Student: Which surface of the target, a DUF4429 domain-containing protein from Nocardiaceae, does this nanobody cover?

Target: MAERVYLEYRLDENVIFVLDHRTVEVFDAAVRIASGGRCRWHVDQLGVDAKPTRDGTKVVLGLRTSDGSIGYSGDRMKFTVTDEQLPHLLAFFDRAKAARALNR

Starting nanobody: QVQLVESGGGLVQAGGSLRLSCAASGSIASIEFMGWYRQAPGKQRELVAAILKYGFIFYADSVKGRFTLSRDNAKNTVYLQMNSLKPEDTAVYYCNVADSTSYWGQGTQVTVSS

Structure prediction before any mutation:
């Protein structure tokens, strides 16, 4: 019987990341578009990239291509995070990546 | 309290290699993140490489294929093997270890001469 995984990480007052079993969902209350500031990916398909900027580290989420980059199709979300936030956000995605192995 | 001891920096010619180490000691709960940041003069600090609790490893694109991160769990030590060094790798390298709290090393200078 497979263990149900649930984890939340609140980045700030607007943004919360949720891992529920094998789905990552991200809510951003500051986004004012038709999607309602919400994107969802299966852990098998989620790609994560991080790049330094003048204001912090830009983290990009989207569909992972075969070469490991983030594809242009599908939903994408971007966040700038501080050096104090980055380890914890990466730890959240590390747990999400570990959930891939639960179906092997 | 957690203390981090960094070593292995120095001056090296372009194309050379260096190995950085960071040993964590003290009251450490469950480590979620062990990694290296770097900051060059006039540049923003950037994540270079990190190893996470469940064994996944992250590398910045600028170092991928040249730098290798490894961990010795028995010693709570992380190593950064830096090969094919370039002048643009010149920076202060900071060890970062996180459980529920984030801990930073004092930094070690790496200088790559052309």
């Amino acid at each position: 019987m497979a263990e149900r995984v649930y984890l939340e990480y609140r980045l700030d007052e607007n943004v919360i990341f949720v891992l529920d079993h094998r789905t990552v969902e991200v809510f951003d209350a500051a986004v004012r578009i038709a999607s309602g500031g919400r994107c969802r990916w299966h852990v098998d398909q989620l790609g994560v990239d991080a790049k330094p900027t003048r204001d912090g580290t830009k983290v990009v989420l989207g569909l992972r291509t075969s070469d490991g980059s983030i594809g242009y199709s599908g939903d994408r979300m971007k966040f700038t995070v501080t050096d104090e936030q980055l380890p914890h956000l990466l730890a959240f995605f590390d747990r999400a990546k570990a959930a891939r192995a639960l179906n092997r | 309290q957690v203390q981090l001891v960094e070593s292995g920096g120095g001056l090296v010619q372009a194309g050379g290699s260096l190995r950085l180490s960071c040993a964590a000691s003290g009251s450490i709960a469950s480590i979620e993140f062990m990694g290296w940041y770097r900051q060059a003069p006039g540049k923003q600090r950037e994540l270079v490489a990190a190893i996470l609790k469940y064994g996944f490893i992250f590398y910045a694109d600028s170092v991928k294929g040249r730098f290798t991160l490894s961990r010795d769990n028995a010693k709570n030590t992380v190593y950064l093997q830096m090969n094919s060094l370039k002048p643009e790798d010149t920076a202060v390298y900071y060890c970062n270890v996180a459980d529920s709290t984030s801990y930073w090393g004092q930094g070690t200078q790496v200088t790559v001469s052309s």

Tutor: It covers a helical stretch from target L86 to A98, the loop at D83 and E84, and a neighbouring strand and loop from D49 to R54. Numbering runs sequentially along each chain, with no antibody scheme. All structures and binding outcomes here are computed, not measured.

Student: The starting design is our incumbent. Binder F33 in CDR1 rests on target P87 and L90, and F58 in CDR2 on target A50. Does F33W+F58S help or hurt?

Tutor: It hurts predicted binding, and no reliable pose emerges. Tryptophan may crowd the helix, or serine may give up useful nonpolar contact.

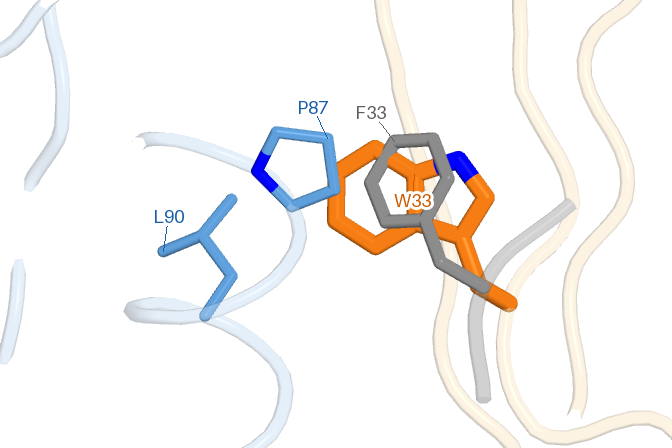
F33W beside target P87 and L90, with the old side chain gray, the new one orange and target residues blue. These views use one predicted model apiece and draw its polar contacts as dashes; some don't hold up in repeat predictions, and the text doesn't count them.

Student: Binder L52 lies against target L90, A91 and D94, while S100 grazes target H88. How would you characterise L52R+S100N?

Tutor: Unfavourable: predicted binding suffers. The placement is uncertain, but arginine would bring charge onto a partly nonpolar patch, which may outweigh any attraction to D94.

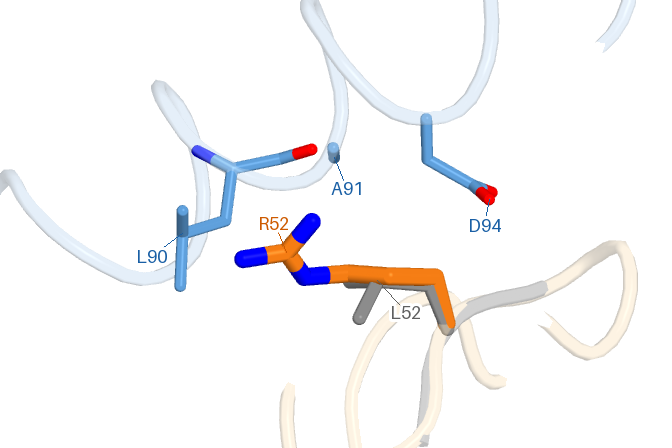
L52R laid onto the earlier pose, near target L90, A91 and D94.

Student: Binder Y54 covers target D94, R95 and A98, with a backbone hydrogen bond to D94. Binder D99 brushes target H88. Does Y54F+D99T make a stronger partner?

Tutor: No, about an equivalent one in the prediction, so the incumbent stays. Both positions keep their contacts, and binder A98 settles against target P87. The tyrosine hydroxyl seems dispensable, as the hydrogen bond comes from the backbone.

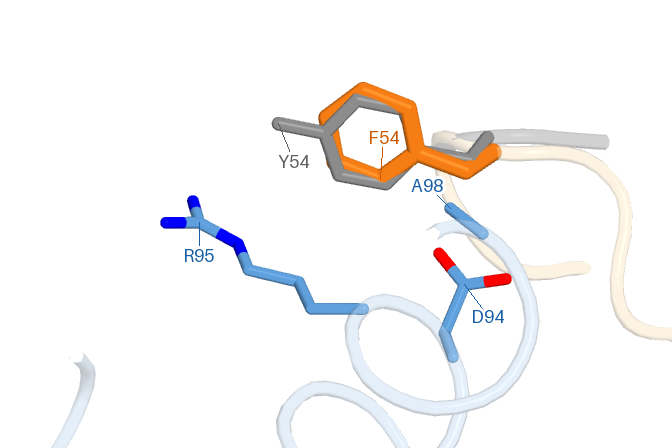
Y54F with target D94, R95 and A98.

Student: In CDR3, binder N96 and A98 only skim target P87. Does N96F+A98W hold the target more firmly?

Tutor: No, less firmly by prediction, and without a dependable pose. There may be too little room near P87 for two large rings.

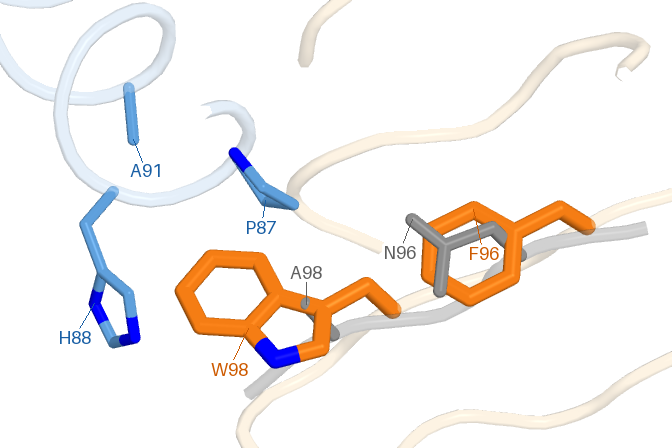
N96F+A98W near target P87, H88 and A91.

Student: Binder F56 leans on target D94 and K97, and D99 is at the edge of target H88. Does F56L+D99N help or hurt?

Tutor: It helps predicted binding greatly and becomes the incumbent. L56 keeps both contacts, reaches target F93 and makes a backbone hydrogen bond to D94. Binder F58 gains target V48, D49 and L90, while binder Q44 stops packing on target R54. N99 still only brushes H88, so I suspect leucine lets CDR2 sit closer, though its effect is not isolated.

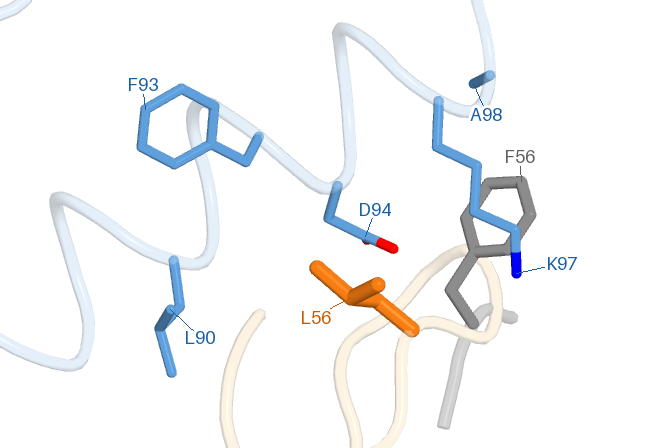
F56L among target L90, F93, D94 and K97.

Student: Binder G55 and L56 both hydrogen-bond to target D94 through their backbones, and L56 also touches target F93 and K97. What is the effect of G55A+L56I?

Tutor: Very unfavourable for predicted binding, with no trustworthy pose. Glycine may permit a turn that alanine strains, and isoleucine branches right beside the backbone. Either could disturb the hold on D94.

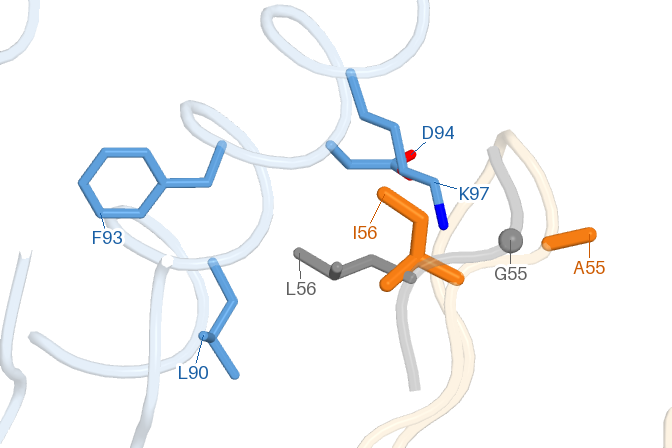
G55A+L56I near target F93, D94 and K97.

Student: Binder A29 has no steady contact, and binder A98 now rests on target P87. Is A29S+A98Y a stronger partner?

Tutor: No, it is predicted to be much weaker and has no settled placement. As with tryptophan, a large ring at 98 probably does not fit against the proline.

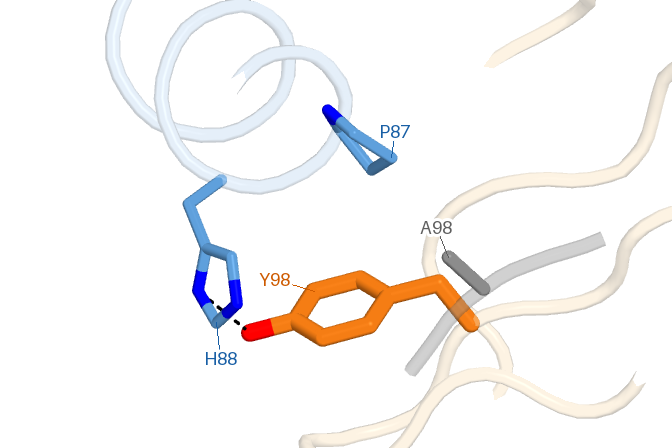
A98Y beside target P87 and H88.

Student: The backbones of binder K53 and Y54 bond to target D94, and the ring lies on target D94 and A98. Does K53N+Y54K bind more firmly?

Tutor: No, far less firmly in the model, and the pose is unresolved. Lysine loses the flat ring and brings positive charge near target R95, though K53N could also unsettle the loop.

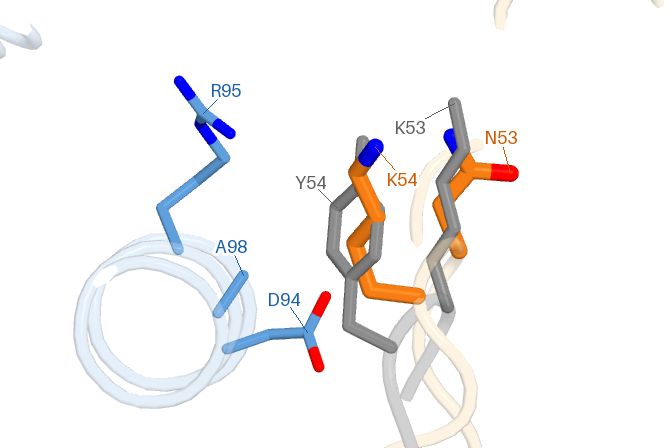
K53N+Y54K near target D94, R95 and A98.

Student: Binder F58 spans target V48, D49, A50 and L90, and binder A98 meets target P87. Does F58A+A98G help or hurt?

Tutor: It hurts predicted binding badly, leaving no credible pose. Both substitutions remove nonpolar surface, so they may open gaps at the interface.

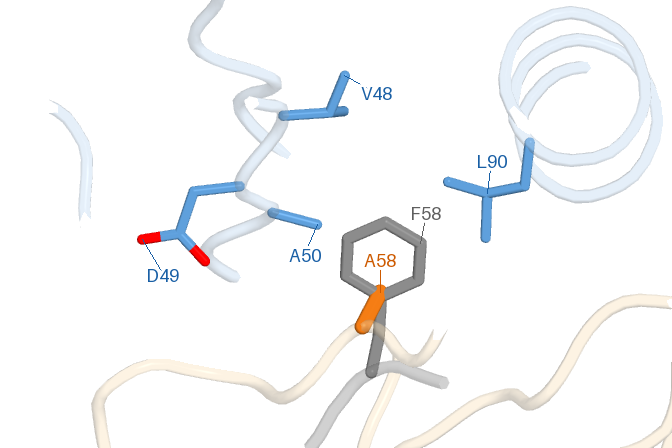
F58A with target V48, D49, A50 and L90.

Student: Take binder G55, bonded to target D94, and L56, on target F93, D94 and K97. How would you characterise G55Y+L56I?

Tutor: Strongly unfavourable: predicted binding suffers and the placement is unclear. Tyrosine could strain the turn, but both variants that replace G55 also carry L56I, so the causes cannot be separated.

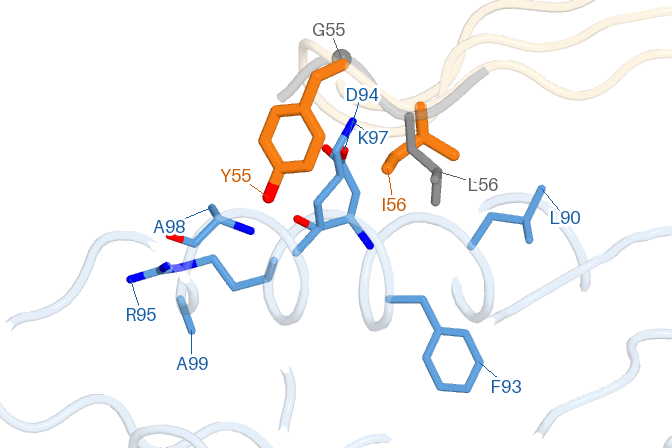
G55Y+L56I laid onto the earlier pose, near target F93, D94, R95 and K97.

Student: Binder L52 touches target L90 and D94, next to L56 on target F93, D94 and K97. Does L52M+L56Y give a stronger partner?

Tutor: No, a far weaker one is predicted. M52 keeps leucine's contacts, but Y56 misses F93. Binder G55 loses its bond to D94 and binder F58 leaves target V48 and D49, though Q44 packs on target R54 again. This resembles the starting arrangement, suggesting that a ring at 56 holds CDR2 away.

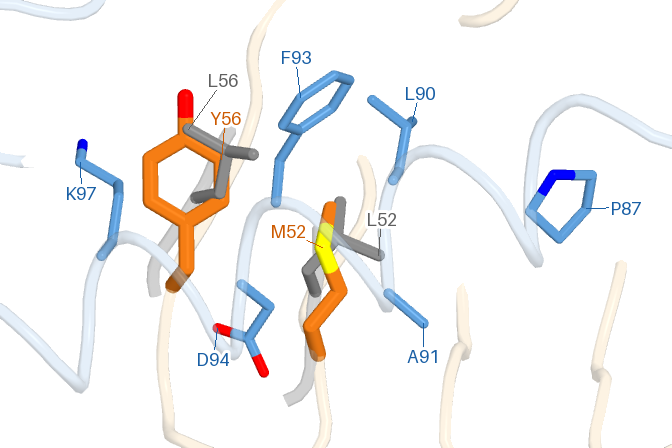
L52M+L56Y among target L90, F93, D94 and K97.

Student: With binder L56 on target F93, D94 and K97, and binder N96 skimming target P87, does L56V+N96K bind more firmly?

Tutor: No, the predicted hold is much looser, with no reliable pose. Valine is shorter and may not reach F93, while lysine may fit poorly beside P87.

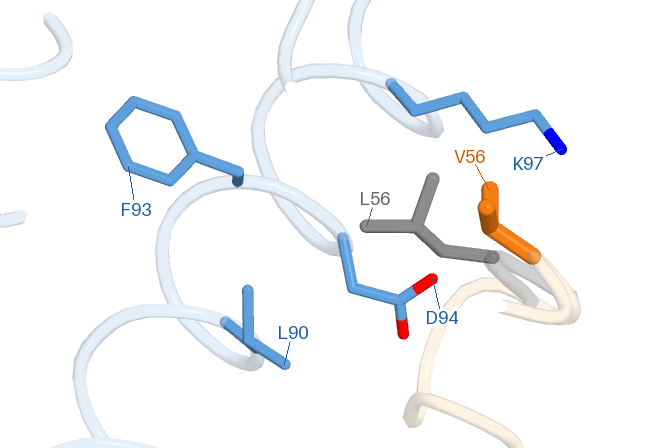
L56V laid onto the earlier pose, near target L90, F93, D94 and K97.

Student: Binder L52 sits on target L90 and D94, and F58 bridges target V48, D49 and A50 to L90. Does L52M+F58Y help or hurt?

Tutor: It hurts considerably in the prediction. M52 retains its partners, and Y58 hydrogen-bonds to the backbone of A50 but lets go of the other three. Binder L56 loses target F93 and binder A60 loses target P52, while Q44 regains its packing on target R54. Accommodating the hydroxyl seems to cost more packing than the bond repays.

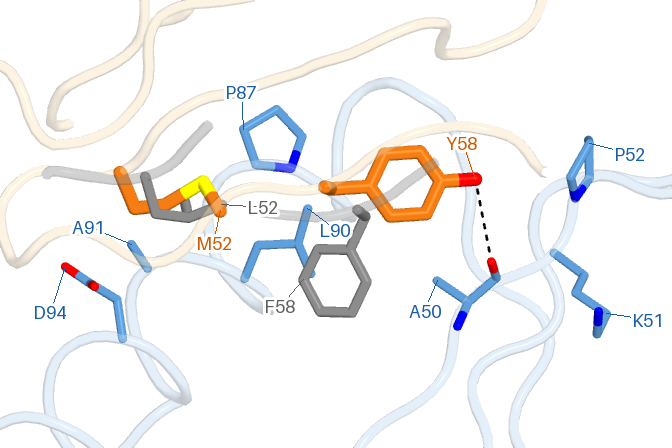
L52M+F58Y near target A50, P52, L90 and D94.

Student: What is the effect of L52I+S100K, where the binder leucine contacts target L90 and D94 and the serine grazes target H88?

Tutor: Very unfavourable for predicted binding, and no convincing pose forms. Isoleucine is just as nonpolar, so its branching may matter, but the added lysine could equally be responsible.

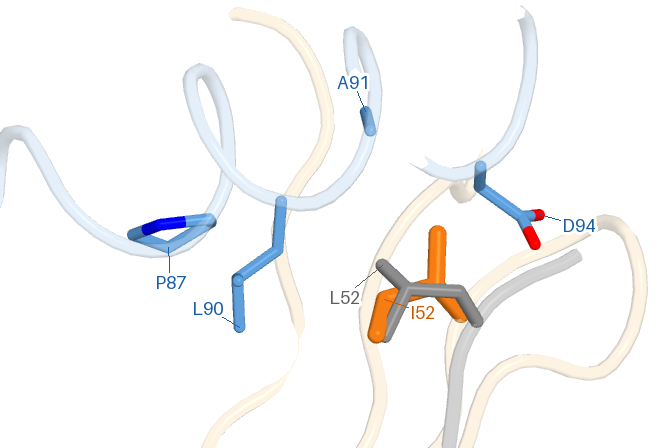
L52I with target P87, L90, A91 and D94.

Student: Starting again from binder L52 on target L90 and D94, and F58 on target V48, D49, A50 and L90, is L52M+F58V a stronger partner?

Tutor: Yes, a stronger predicted partner and the new incumbent. M52 adds target A91, while V58 keeps only A50 and L90. Binder F33 gains target L86 and L90, and Q44 packs on target R54, though binder R45 stops packing on target D83. A compact side chain at 58 may let the nanobody settle onto the helix. With M52 present, valine clearly outdoes tyrosine, but methionine's own contribution is unknown.

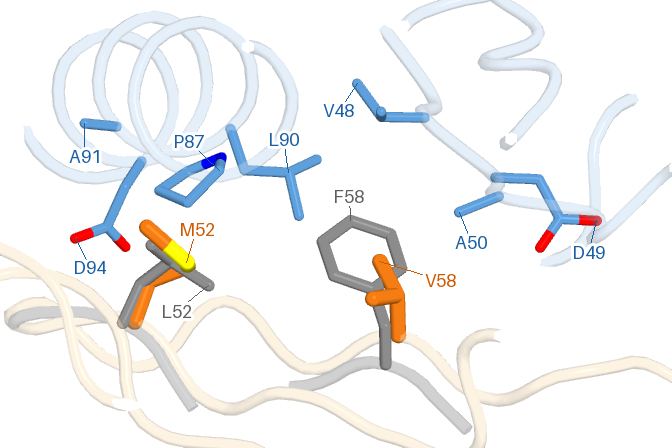
L52M+F58V near target A50, L90, A91 and D94.

Student: Binder Y54 covers target D94, R95 and A98, L56 touches target F93 and D94, and both backbones bond to D94. Does Y54L+L56G hold more firmly?

Tutor: No, far less firmly by prediction, with the placement in doubt. Losing both the ring and the side chain that reaches F93 probably strips away the packing around those bonds.

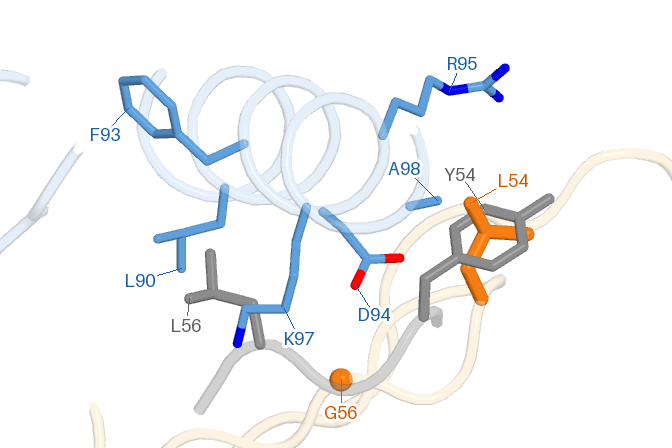
Y54L+L56G near target F93, D94, R95 and A98.

Student: Binder M34 makes no steady contact, and Y59 only brushes target D49 and A50. Does M34A+Y59I help or hurt?

Tutor: It helps predicted binding and takes over as incumbent. Neither position gains a contact, and binder D61 stops packing on target K51, so the contacts do not explain the improvement.

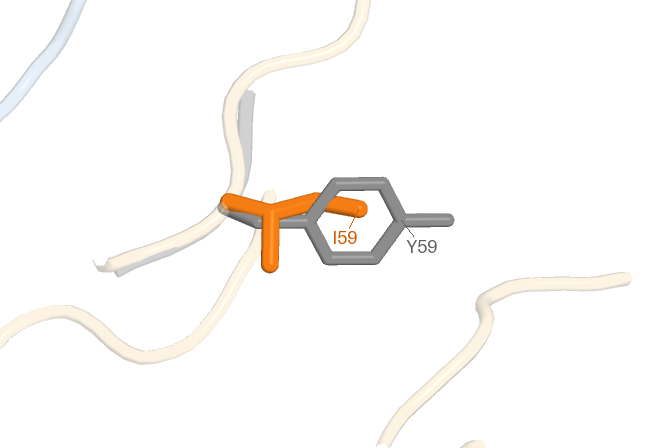
Y59I, with no target residue close enough to be drawn.

Student: Binder Y54 lies over target D94, R95 and A98, and V58 on target A50 and L90. How would you characterise Y54H+V58Y?

Tutor: Strongly unfavourable: predicted binding suffers. H54 keeps its contacts and adds a hydrogen bond to D94. Binder N99 gains a backbone bond to target H88, and R45 packs on target D83 again. But Y58 loses L90, and binder F33, M52 and A60 lose target L86, A91 and P52 respectively. That echoes the earlier tyrosine at 58, making it the likelier cause.

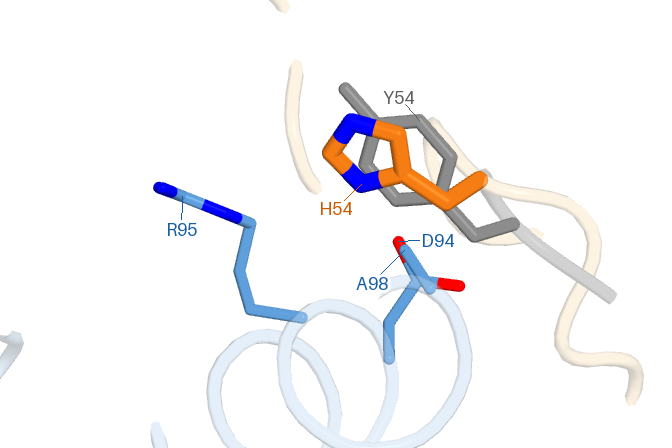
Y54H with target D94, R95 and A98.

Student: Which design is best overall?

Tutor: The one carrying M34A+L52M+F56L+F58V+Y59I+D99N. It is predicted to bind far better than the start, with a confidently modelled interface.

Final nanobody: QVQLVESGGGLVQAGGSLRLSCAASGSIASIEFAGWYRQAPGKQRELVAAIMKYGLIVIADSVKGRFTLSRDNAKNTVYLQMNSLKPEDTAVYYCNVANSTSYWGQGTQVTVSS

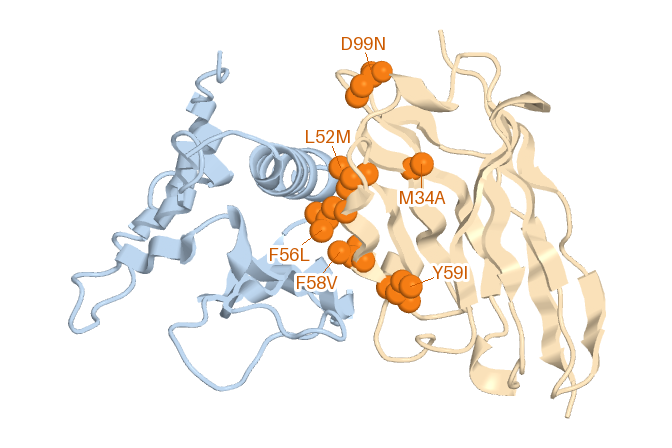
The whole final complex, with the target pale blue, the binder pale orange and side chains that differ from the start as orange spheres.

Student: What does this target want from a binder?

Tutor: The predictions favour a CDR2 turn whose backbone, from 53 to 56, hydrogen-bonds to target D94, with glycine retained at 55 and tyrosine or phenylalanine at 54. Around it they favour fitted nonpolar side chains: F33 on target L86, P87 and L90, M52 on L90 and A91, L56 reaching F93, V58 between A50 and L90, and a small alanine at binder 98 against P87. The framework adds salt bridges, from binder R45 to target D83, D61 to target K51 and K64 to target D49.

They disfavour tyrosine or very small residues at 58, rings or side chains branched next to the backbone at 56, arginine at 52, and bulk at 96 or 98. Substitutions came in pairs, so these preferences are inferences. Above all, they disfavour buying an extra hydrogen bond at the cost of close packing on the helix.